# Substitutions at an antibody Fv interface with the MthK RCK domain

The target is the RCK N-terminal domain of the calcium-gated potassium channel MthK from Methanothermobacter thermautotrophicus.

Target sequence: SRHVVICGWSESTLECLRELRGSEVFVLAEDENVRKKVLRSGANFVHGDPTRVSDLEKANVRGARAVIVDLESDSETIHCILGIRKIDESVRIIAEAERYENIEQLRMAGADQVIS

Starting Fv, with heavy (HC) and light (LC) chains each numbered sequentially: VH: EVQLLESGGGLVQPGGSLRLSCAASGFTFEDYTMSWVRQAPGKGLEWVSSIDWEDGLTYYADSVKGRFTISRDNSKNTLYLQMNSLRAEDTAVYYCARIDYNDETDTANLDVWGQGTTVTVSS VL: QAVLTQPASLSASPGASASLTCTLRSGISVGYKNIYWYQQKPGSPPQYLLRYYSDSDKQQGSGVPSRFSGSKDASANAGILLISGLQSEDEADYYCMIWLVLDIVFGGGTKLTVL

Backbone model:
């Protein structure tokens, strides 16, 4: 099976990882506390800014089974989605919206599925 | 000296139950994630289950999920494995192993192993 | 199919070197994995040998001779355990191990015969 990329980390990420048990997963984030949580989960940590295309490339988003975007703000999420689409026009993007009124904007940016 | 000593193995019929224990000494048991790894006769190592030191969350291999329950009693420095609905393929030596998380190297190693206890499931 | 593949057996002469491979399934990159190695002698539990991530990020187990070392072959998507200066006591089963998400995976093991 192909790998999954997660941009960011939230309280719900562990539940997501339970659905991905036994998979290769890369988590792209800047926060040291996220790094420690990622390593204890068995996922691979990639240090970087999810809104920068060069860091998304380091996180191996091209050809991933899916990229899950769960950032602190809908603005960051939109920038991340746009960056992923510059790398891979067809990879499946699942994004989490902080505000329900931004769901359509995330979809327009390139998310295939948006969760609120 | 860091030591892990398993007990509770034996002969049991298919469908039966056993409870394994692992007595720990020589380290602060409550600060370590603990695990069970088994080895069928003439076969390789297979991870069975782990229980996290910090939040107590439990994890299981697909082959045992729903039938085995890992638990721990930090006041007794003891790890347990409750095995229900046993099958012939559960026949193995069961090892208790300590997981050492190292934040400096971002690693998690099975660094200390017990001598194992043998479980035989036979009709 | 198997997450980690190891040859079932390997033979080498005393004093020679043995190179034990641990190949990761397509879709899992060796470059991002700590590869852990364990030795098991008959009738005994496994013992930790070493971990290899890169030349600057590795660890030798306590009391493990320096003739045991780890490396990776990126083109083969494999971790490698090198045992140089083979001694009769090195005859054993050798397992590699990696972490996947919420999962610990061992290879099938290689029986090393020193003859």
């Amino acid at each position: 099976s192909r790998h999954v990329v997660i941009c960011g980390w939230s309280e719900s990420t562990l539940e997501c990882l339970r659905e991905l048990r036994g998979s290769e997963v890369f988590v792209l984030a800047e926060d040291e506390n996220v790094r420690k949580k990622v390593l204890r989960s068995g996922a691979n940590f990639v240090h970087g800014d999810p809104t920068r295309v060069s860091d998304l490339e380091k996180a191996n988003v091209r050809g991933a089974r899916a990229v899950i975007v769960d950032l602190e703000s809908d603005s960051e999420t939109i920038h991340c989605i746009l960056g992923i689409r510059k790398i891979d026009e067809s990879v499946r993007i699942i994004a989490e919206a902080e505000r329900y009124e931004n769901i359509e904007q995330l979809r327009m940016a390139g998310a295939d599925q948006v969760i609120s | 000296e860091v030591q892990l000593l398993e007990s509770g193995g034996g002969l049991v019929q298919p469908g039966g139950s056993l409870r394994l224990s692992c007595a720990a000494s020589g380290f602060t048991f409550e600060d370590y994630t603990m695990s069970w790894v088994r080895q069928a006769p003439g076969k390789g190592l297979e991870w069975v289950s782990s229980i996290d030191w910090e939040d107590g969350l439990t994890y299981y291999a697909d082959s045992v999920k729903g039938r085995f329950t890992i638990s721990r009693d930090n006041s007794k420095n003891t790890l347990y494995l409750q095995m229900n609905s046993l099958r012939a393929e559960d026949t193995a030596v069961y090892y208790c192993a300590r997981i050492d998380y190292n934040d400096e190297t971002d690693t998690a190693n099975l660094d200390v192993w017990g001598q194992g206890t043998t479980v035989t499931v036979s009709s | 199919q198997a997450v980690l593949t190891q040859p079932a057996s390997l033979s080498a002469s005393p004093g020679a070197s043995a190179s034990l491979t641990c190949t990761l399934r397509s879709g899992i990159s060796v470059g991002y994995k700590n590869i852990y190695w364990y030795q098991q002698k008959p009738g005994s539990p496994p013992q930790y040998l070493l971990r290899y991530y890169s030349d600057s990020d590795k660890q030798q187990g306590s009391g493990v001779p320096s003739r045991f070392s780890g490396s990776k072959d990126a083109s083969a998507n494999a971790g490698i355990l090198l045992i140089s200066g083979l001694q009769s006591e090195d005859e054993a089963d050798y397992y590699c191990m990696i972490w996947l998400v919420l999962d610990i995976v061992f290879g099938g093991g290689t029986k090393l015969t020193v003859l």

All structures and effects on binding come from computational prediction, not measurement.

## The light-chain loops and CDR-H2

Round 1 makes the substitutions LC I28Y and K33Y. LC Ile28 rests against the target's Glu24, and LC Lys33 grazes Glu24, Gly42 and Asn44 (residues without a chain label are the target's). With both tyrosines in place, predicted binding falls sharply, and the starting design remains the baseline. The variant cannot be placed reliably, so crowding by the two rings is only a possibility.

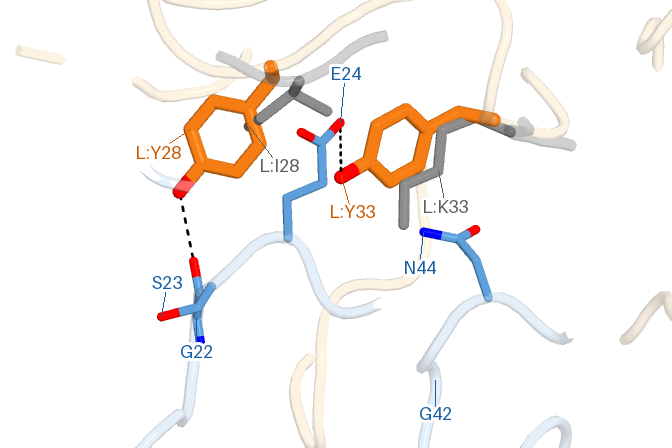
LC K33Y and I28Y near Glu24, Gly42 and Asn44, with old side chains gray, new ones orange and target residues blue. Only one of the repeated predictions is pictured each time, with dashes for its possible hydrogen bonds; the text counts only contacts that most of the models share.

Round 2 pairs HC L57T with LC L100T. HC Leu57 skims Leu14, and LC Leu100 lies against Gly22. In the modelled complex, the variant binds more favorably and becomes the baseline. HC Thr57 hydrogen-bonds to Arg18. LC Thr100 makes little contact, but LC Lys33 gains a salt bridge to Glu24 and a hydrogen bond to Asn44. These polar contacts may explain the gain, though neither substitution is isolated.

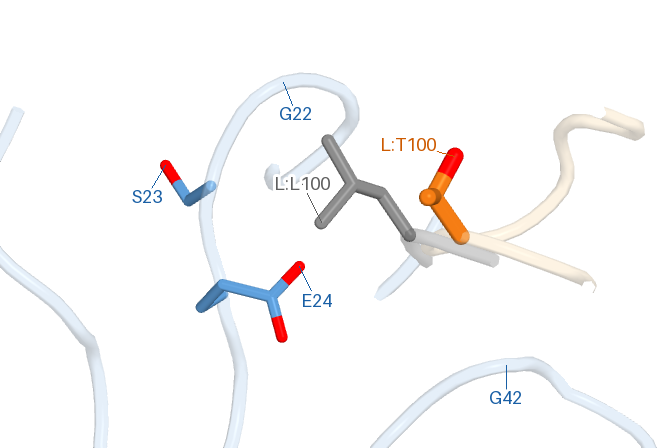
LC L100T beside Gly22, Ser23, Glu24 and Gly42.

Round 3 combines HC A108P with the reversion LC T100L. HC Ala108 has no stable contact, while LC Thr100 brushes Glu24, Ser41 and Gly42. The predicted effect on binding is detrimental, and the pair is dropped. HC Pro108 meets Arg40 and LC Leu100 returns to Gly22, but LC Lys33 loses its salt bridge and HC Tyr101 its packing against Arg40, which may outweigh those gains.

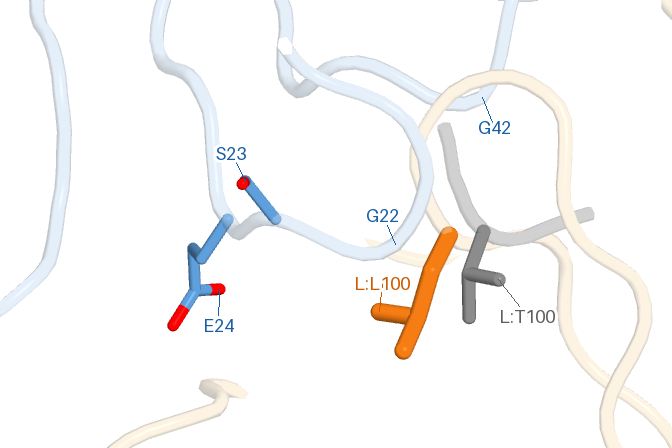
LC T100L beside Gly22, Ser23, Glu24 and Gly42.

Round 4 introduces HC T57D and LC D103E, replacing a hydrogen-bond partner of Arg18 and a salt-bridge partner of Arg21, respectively. Computed affinity stays about where it was, so the baseline stands. HC Asp57 pairs with Arg18, and LC Glu103 with Arg21. Both arginines already had partners, which may leave little to gain.

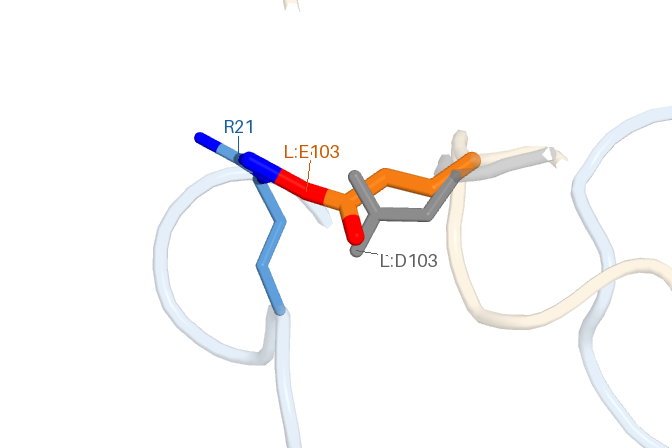
LC D103E beside Arg21.

Round 5 makes LC W99F, T100L and D103E in CDR-L3. LC Trp99 grazes Arg40 and Gly42, LC Thr100 has only glancing contacts, and LC Asp103 pairs with Arg21. Predicted binding is reduced, and none is kept. LC Glu103 preserves the salt bridge, while the other two make little contact. Elsewhere, LC Leu102 loses packing against Arg21 and Ser41, and HC Asp106 its bridge to Arg35, so the cost may be indirect.

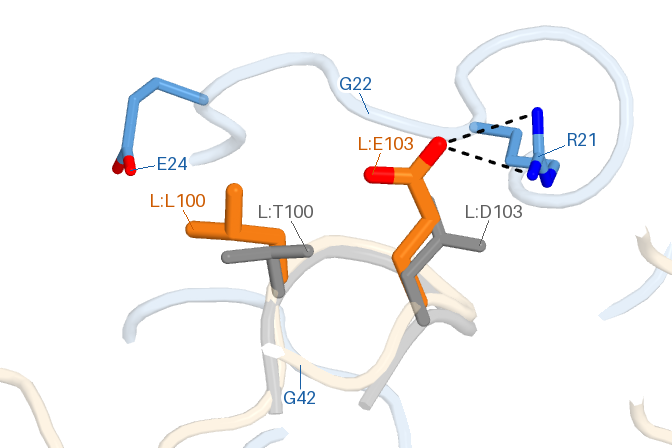
LC D103E and T100L near Arg21, Gly22, Glu24 and Gly42.

Round 6 tests HC D52Y, HC Y59F and LC L102T. HC Asp52 has no stable contact, HC Tyr59 skims Arg18, and LC Leu102 nestles among Leu17, Arg18, Arg21 and Ser41. With all three in place, modelled binding stays level, and the baseline holds. Both new rings lie against Arg18, perhaps offsetting the smaller reach of LC Thr102, which retains the Arg18 contact and a backbone hydrogen bond to Ser41.

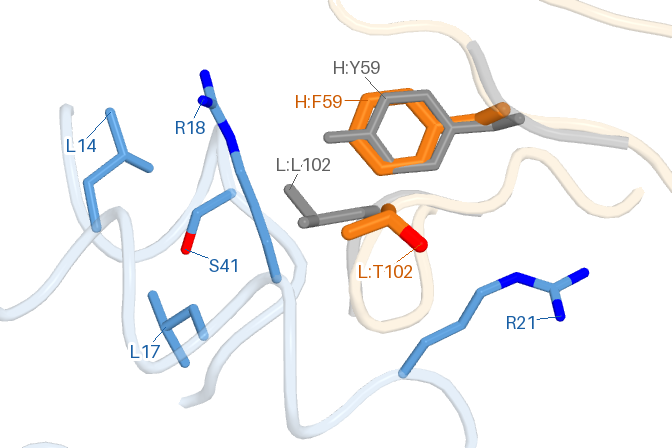
LC L102T and HC Y59F near Leu17, Arg18, Arg21 and Ser41.

## CDR-H3 and CDR-L3

Round 7 pairs HC N102D with LC D103G. HC Asn102 lightly touches Arg40, and LC Asp103 bridges to Arg21. The variant is predicted to bind far less favorably than the baseline and is discarded. No reliable arrangement emerges to explain this, although glycine removes a charge and could loosen CDR-L3.

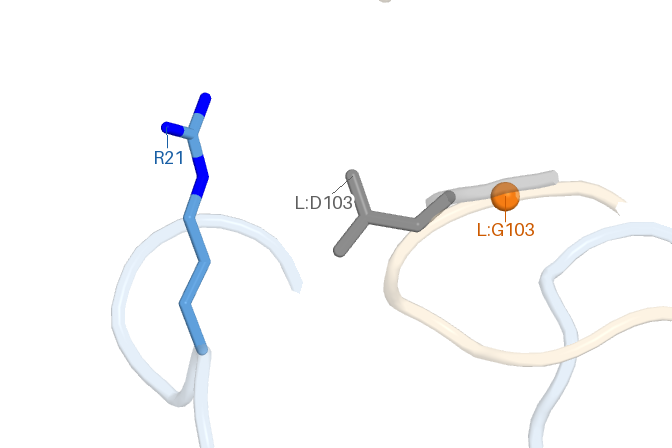
LC D103G beside Arg21.

Round 8 combines HC N102Y, at the same site near Arg40, with LC Y32L and L102Q. LC Tyr32 covers Phe26, Asn44 and Val46, and LC Leu102 contacts Leu17, Arg18, Arg21 and Ser41. The computed effect on binding is strongly detrimental, and the set is rejected. The complex is again too uncertain to interpret, but altering two well-packed side chains is a plausible cause.

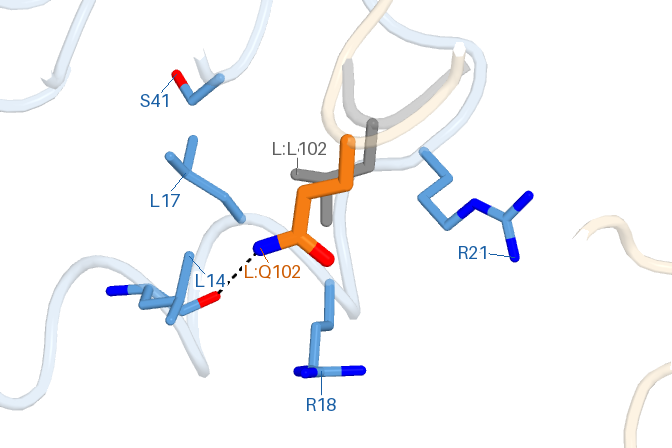
LC L102Q among Leu14, Leu17, Arg18, Arg21 and Ser41.

Round 9 makes HC Y101E, HC A108P and LC T100L. HC Tyr101 leans on Arg40, whereas the other two residues contact little or nothing. Predicted affinity rises, and all three enter the baseline. HC Glu101 forms a salt bridge with Arg40 and a backbone-mediated hydrogen bond with Lys36. HC Pro108 meets Leu39, and HC Asp106 switches from Arg35 to Lys36, while LC Asp103 loses its bridge to Arg21. Only HC Y101E distinguishes this variant from round 3, so it accounts for the difference, probably because a carboxylate complements this basic helix.

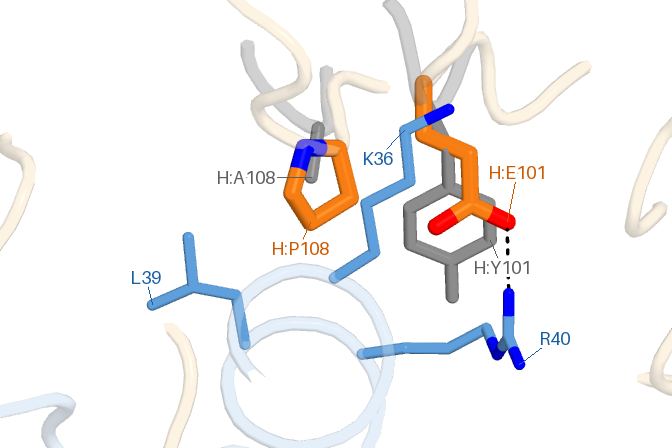
HC Y101E and A108P near Lys36, Leu39 and Arg40, with the old binder overlaid on the new pose.

## The heavy-chain loops and the Arg35–Arg40 helix

Round 10 introduces HC T33I, HC D55L and LC W99F. HC Thr33 grazes Arg40, HC Asp55 has no lasting contact, and LC Trp99 now rests against Arg40. Expected binding is essentially unchanged, and the baseline stays. HC Ile33 gains packing against Arg40 as LC Phe99 and HC Glu101 lose it, suggesting an even exchange.

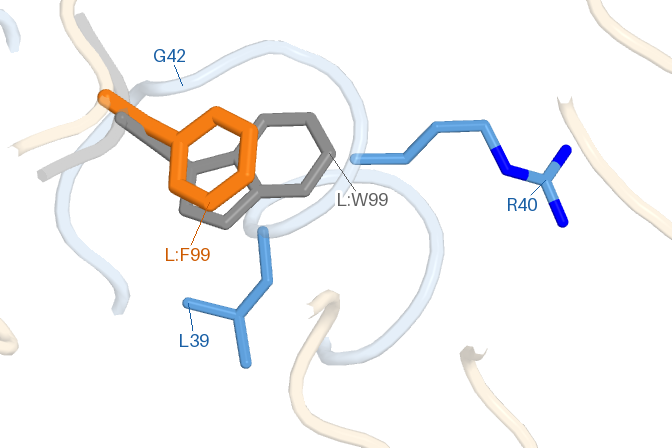
LC W99F near Leu39, Arg40 and Gly42.

Round 11 tests HC D55L, T57I and T107V. HC Asp55 has no target partner, HC Thr57 now touches Leu14, and HC Thr107 hydrogen-bonds to Arg35. With these in place, predicted binding rises slightly, and the variant becomes the baseline. HC Val107 joins HC Pro108 against Leu39, and LC Asp57 gains a salt bridge to Arg35. HC Leu55 and Ile57 contact little or nothing, so nonpolar cover for Leu39 is a plausible, unisolated contributor.

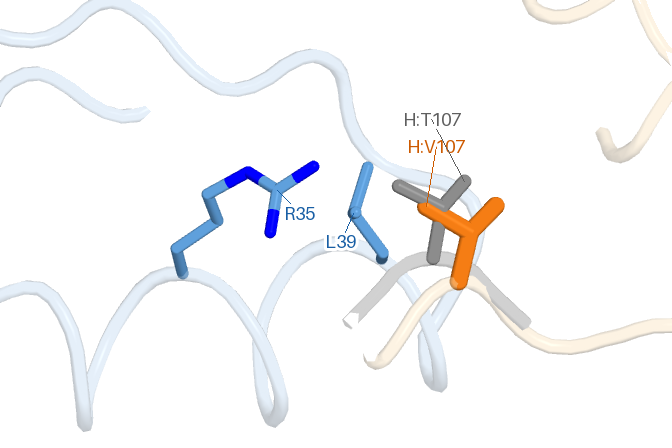
HC T107V beside Arg35 and Leu39.

Round 12 combines HC W53Y, HC E101N and LC L100Q. HC Trp53 skims Arg40, HC Glu101 engages Lys36 and Arg40, and LC Leu100 brushes Glu24, Ser41 and Gly42. The modelled variant binds less favorably than the baseline and is dropped. LC Gln100 adds hydrogen bonds to Gly22 and Glu24, but HC Asn101 hardly reaches Arg40, and HC Asp106 releases Lys36. Losing two salt bridges probably outweighs the additions.

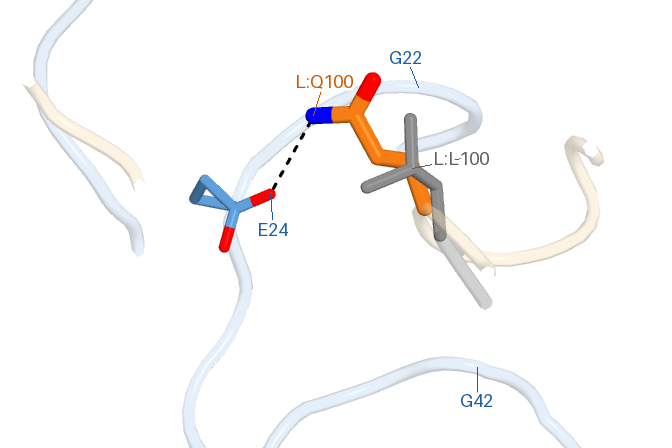
LC L100Q beside Gly22, Glu24 and Gly42.

Round 13 makes HC W53E and L110M. HC Trp53 sits at the edge of Arg40, and HC Leu110 has no stable target contact. The predicted effect on binding is unfavorable, so neither is kept. HC Glu53 bridges to Arg40, while HC Glu101 loses contact with Lys36 and LC Leu102 its packing against Ser41. These contacts do not clearly explain the decline; either original residue might support loop shape.

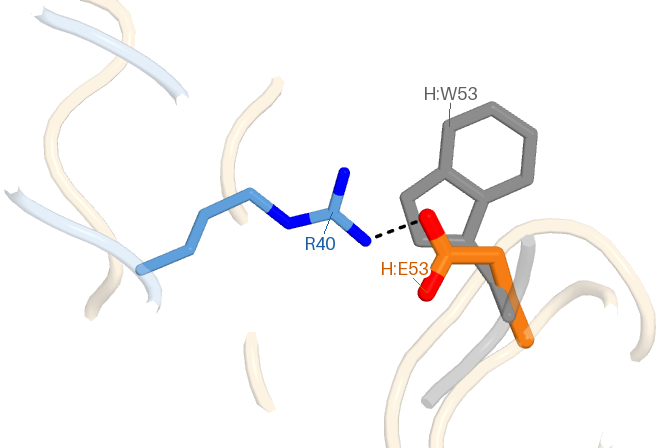
HC W53E beside Arg40.

Round 14 introduces HC I57L, V107T and P108F. HC Ile57 grazes Leu14 and Arg18, while HC Val107 and Pro108 cover Leu39. Computed affinity stays about the same, and the baseline holds. HC Leu57 remains peripheral, HC Thr107 disengages, and HC Phe108 lies against Arg40. That contact, with new ones from HC Thr58 and Tyr59 to Arg18, may compensate for leaving Leu39.

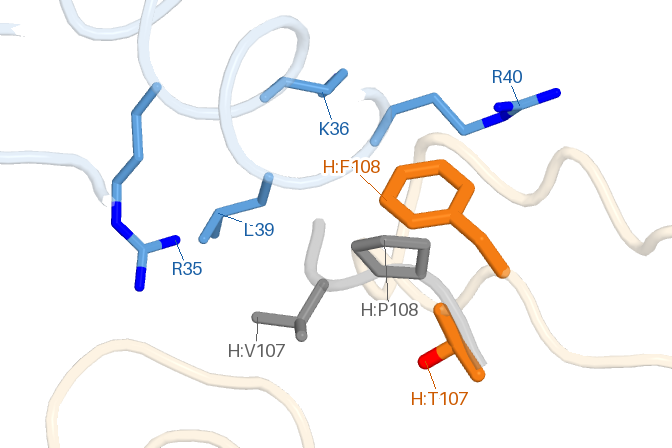
HC P108F and V107T near Arg35, Lys36, Leu39 and Arg40.

Round 15 pairs HC T33I with HC D106G. HC Thr33 now lacks a stable contact, and HC Asp106 forms a salt bridge with Lys36. Predicted binding is about unchanged, and the pair is not adopted. HC Gly106 only skims the helix, but HC Ile33 rests against Arg40, possibly balancing the lost bridge.

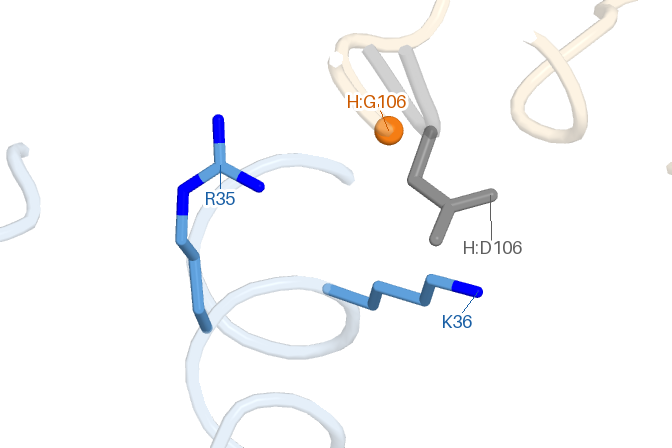
HC D106G beside Arg35 and Lys36.

## The whole interface

The best design comes from round 11 and is predicted to bind far better than the start, with a confidently modelled interface. It carries HC D55L, L57I, Y101E, T107V and A108P with the original LC.

Final sequence: VH: EVQLLESGGGLVQPGGSLRLSCAASGFTFEDYTMSWVRQAPGKGLEWVSSIDWELGITYYADSVKGRFTISRDNSKNTLYLQMNSLRAEDTAVYYCARIDENDETDVPNLDVWGQGTTVTVSS VL: QAVLTQPASLSASPGASASLTCTLRSGISVGYKNIYWYQQKPGSPPQYLLRYYSDSDKQQGSGVPSRFSGSKDASANAGILLISGLQSEDEADYYCMIWLVLDIVFGGGTKLTVL

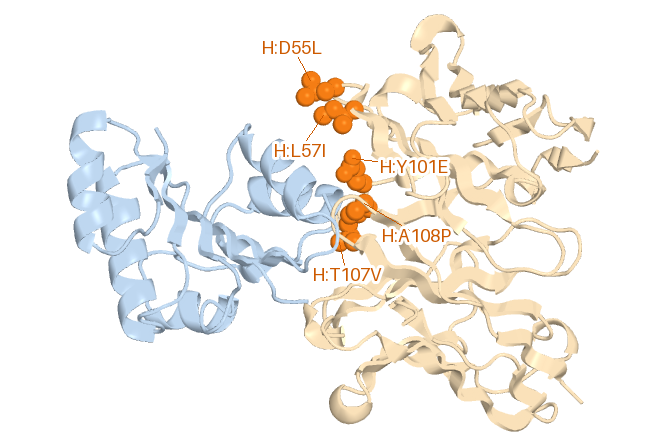
The final complex, with the target pale blue, the binder pale orange and side chains that differ from the start as orange spheres.

The predictions favor an acidic CDR-H3 facing the target's Arg35, Lys36 and Arg40. Glutamate at HC 101 has the clearest support, whereas HC Asp106 can be lost alongside HC T33I, and another salt bridge to Arg40 is no guarantee of improvement. Compact nonpolar residues at HC 107 and 108 suit Leu39, although other packing can serve, and HC 57 tolerates several chemistries.

On the other side, the favored design keeps LC Tyr32 against Phe26, LC Ile28 and Lys33 at Glu24, hydrophobic LC Val101 and Leu102 around Leu17, and an acid at LC 103. The predictions most strongly disfavor paired tyrosines at LC 28 and 33, HC N102D with LC D103G, and HC N102Y with LC Y32L and L102Q. Both variants lacking HC Trp53 also fare worse. Each of these cautions applies to a combination, since no member is tested alone.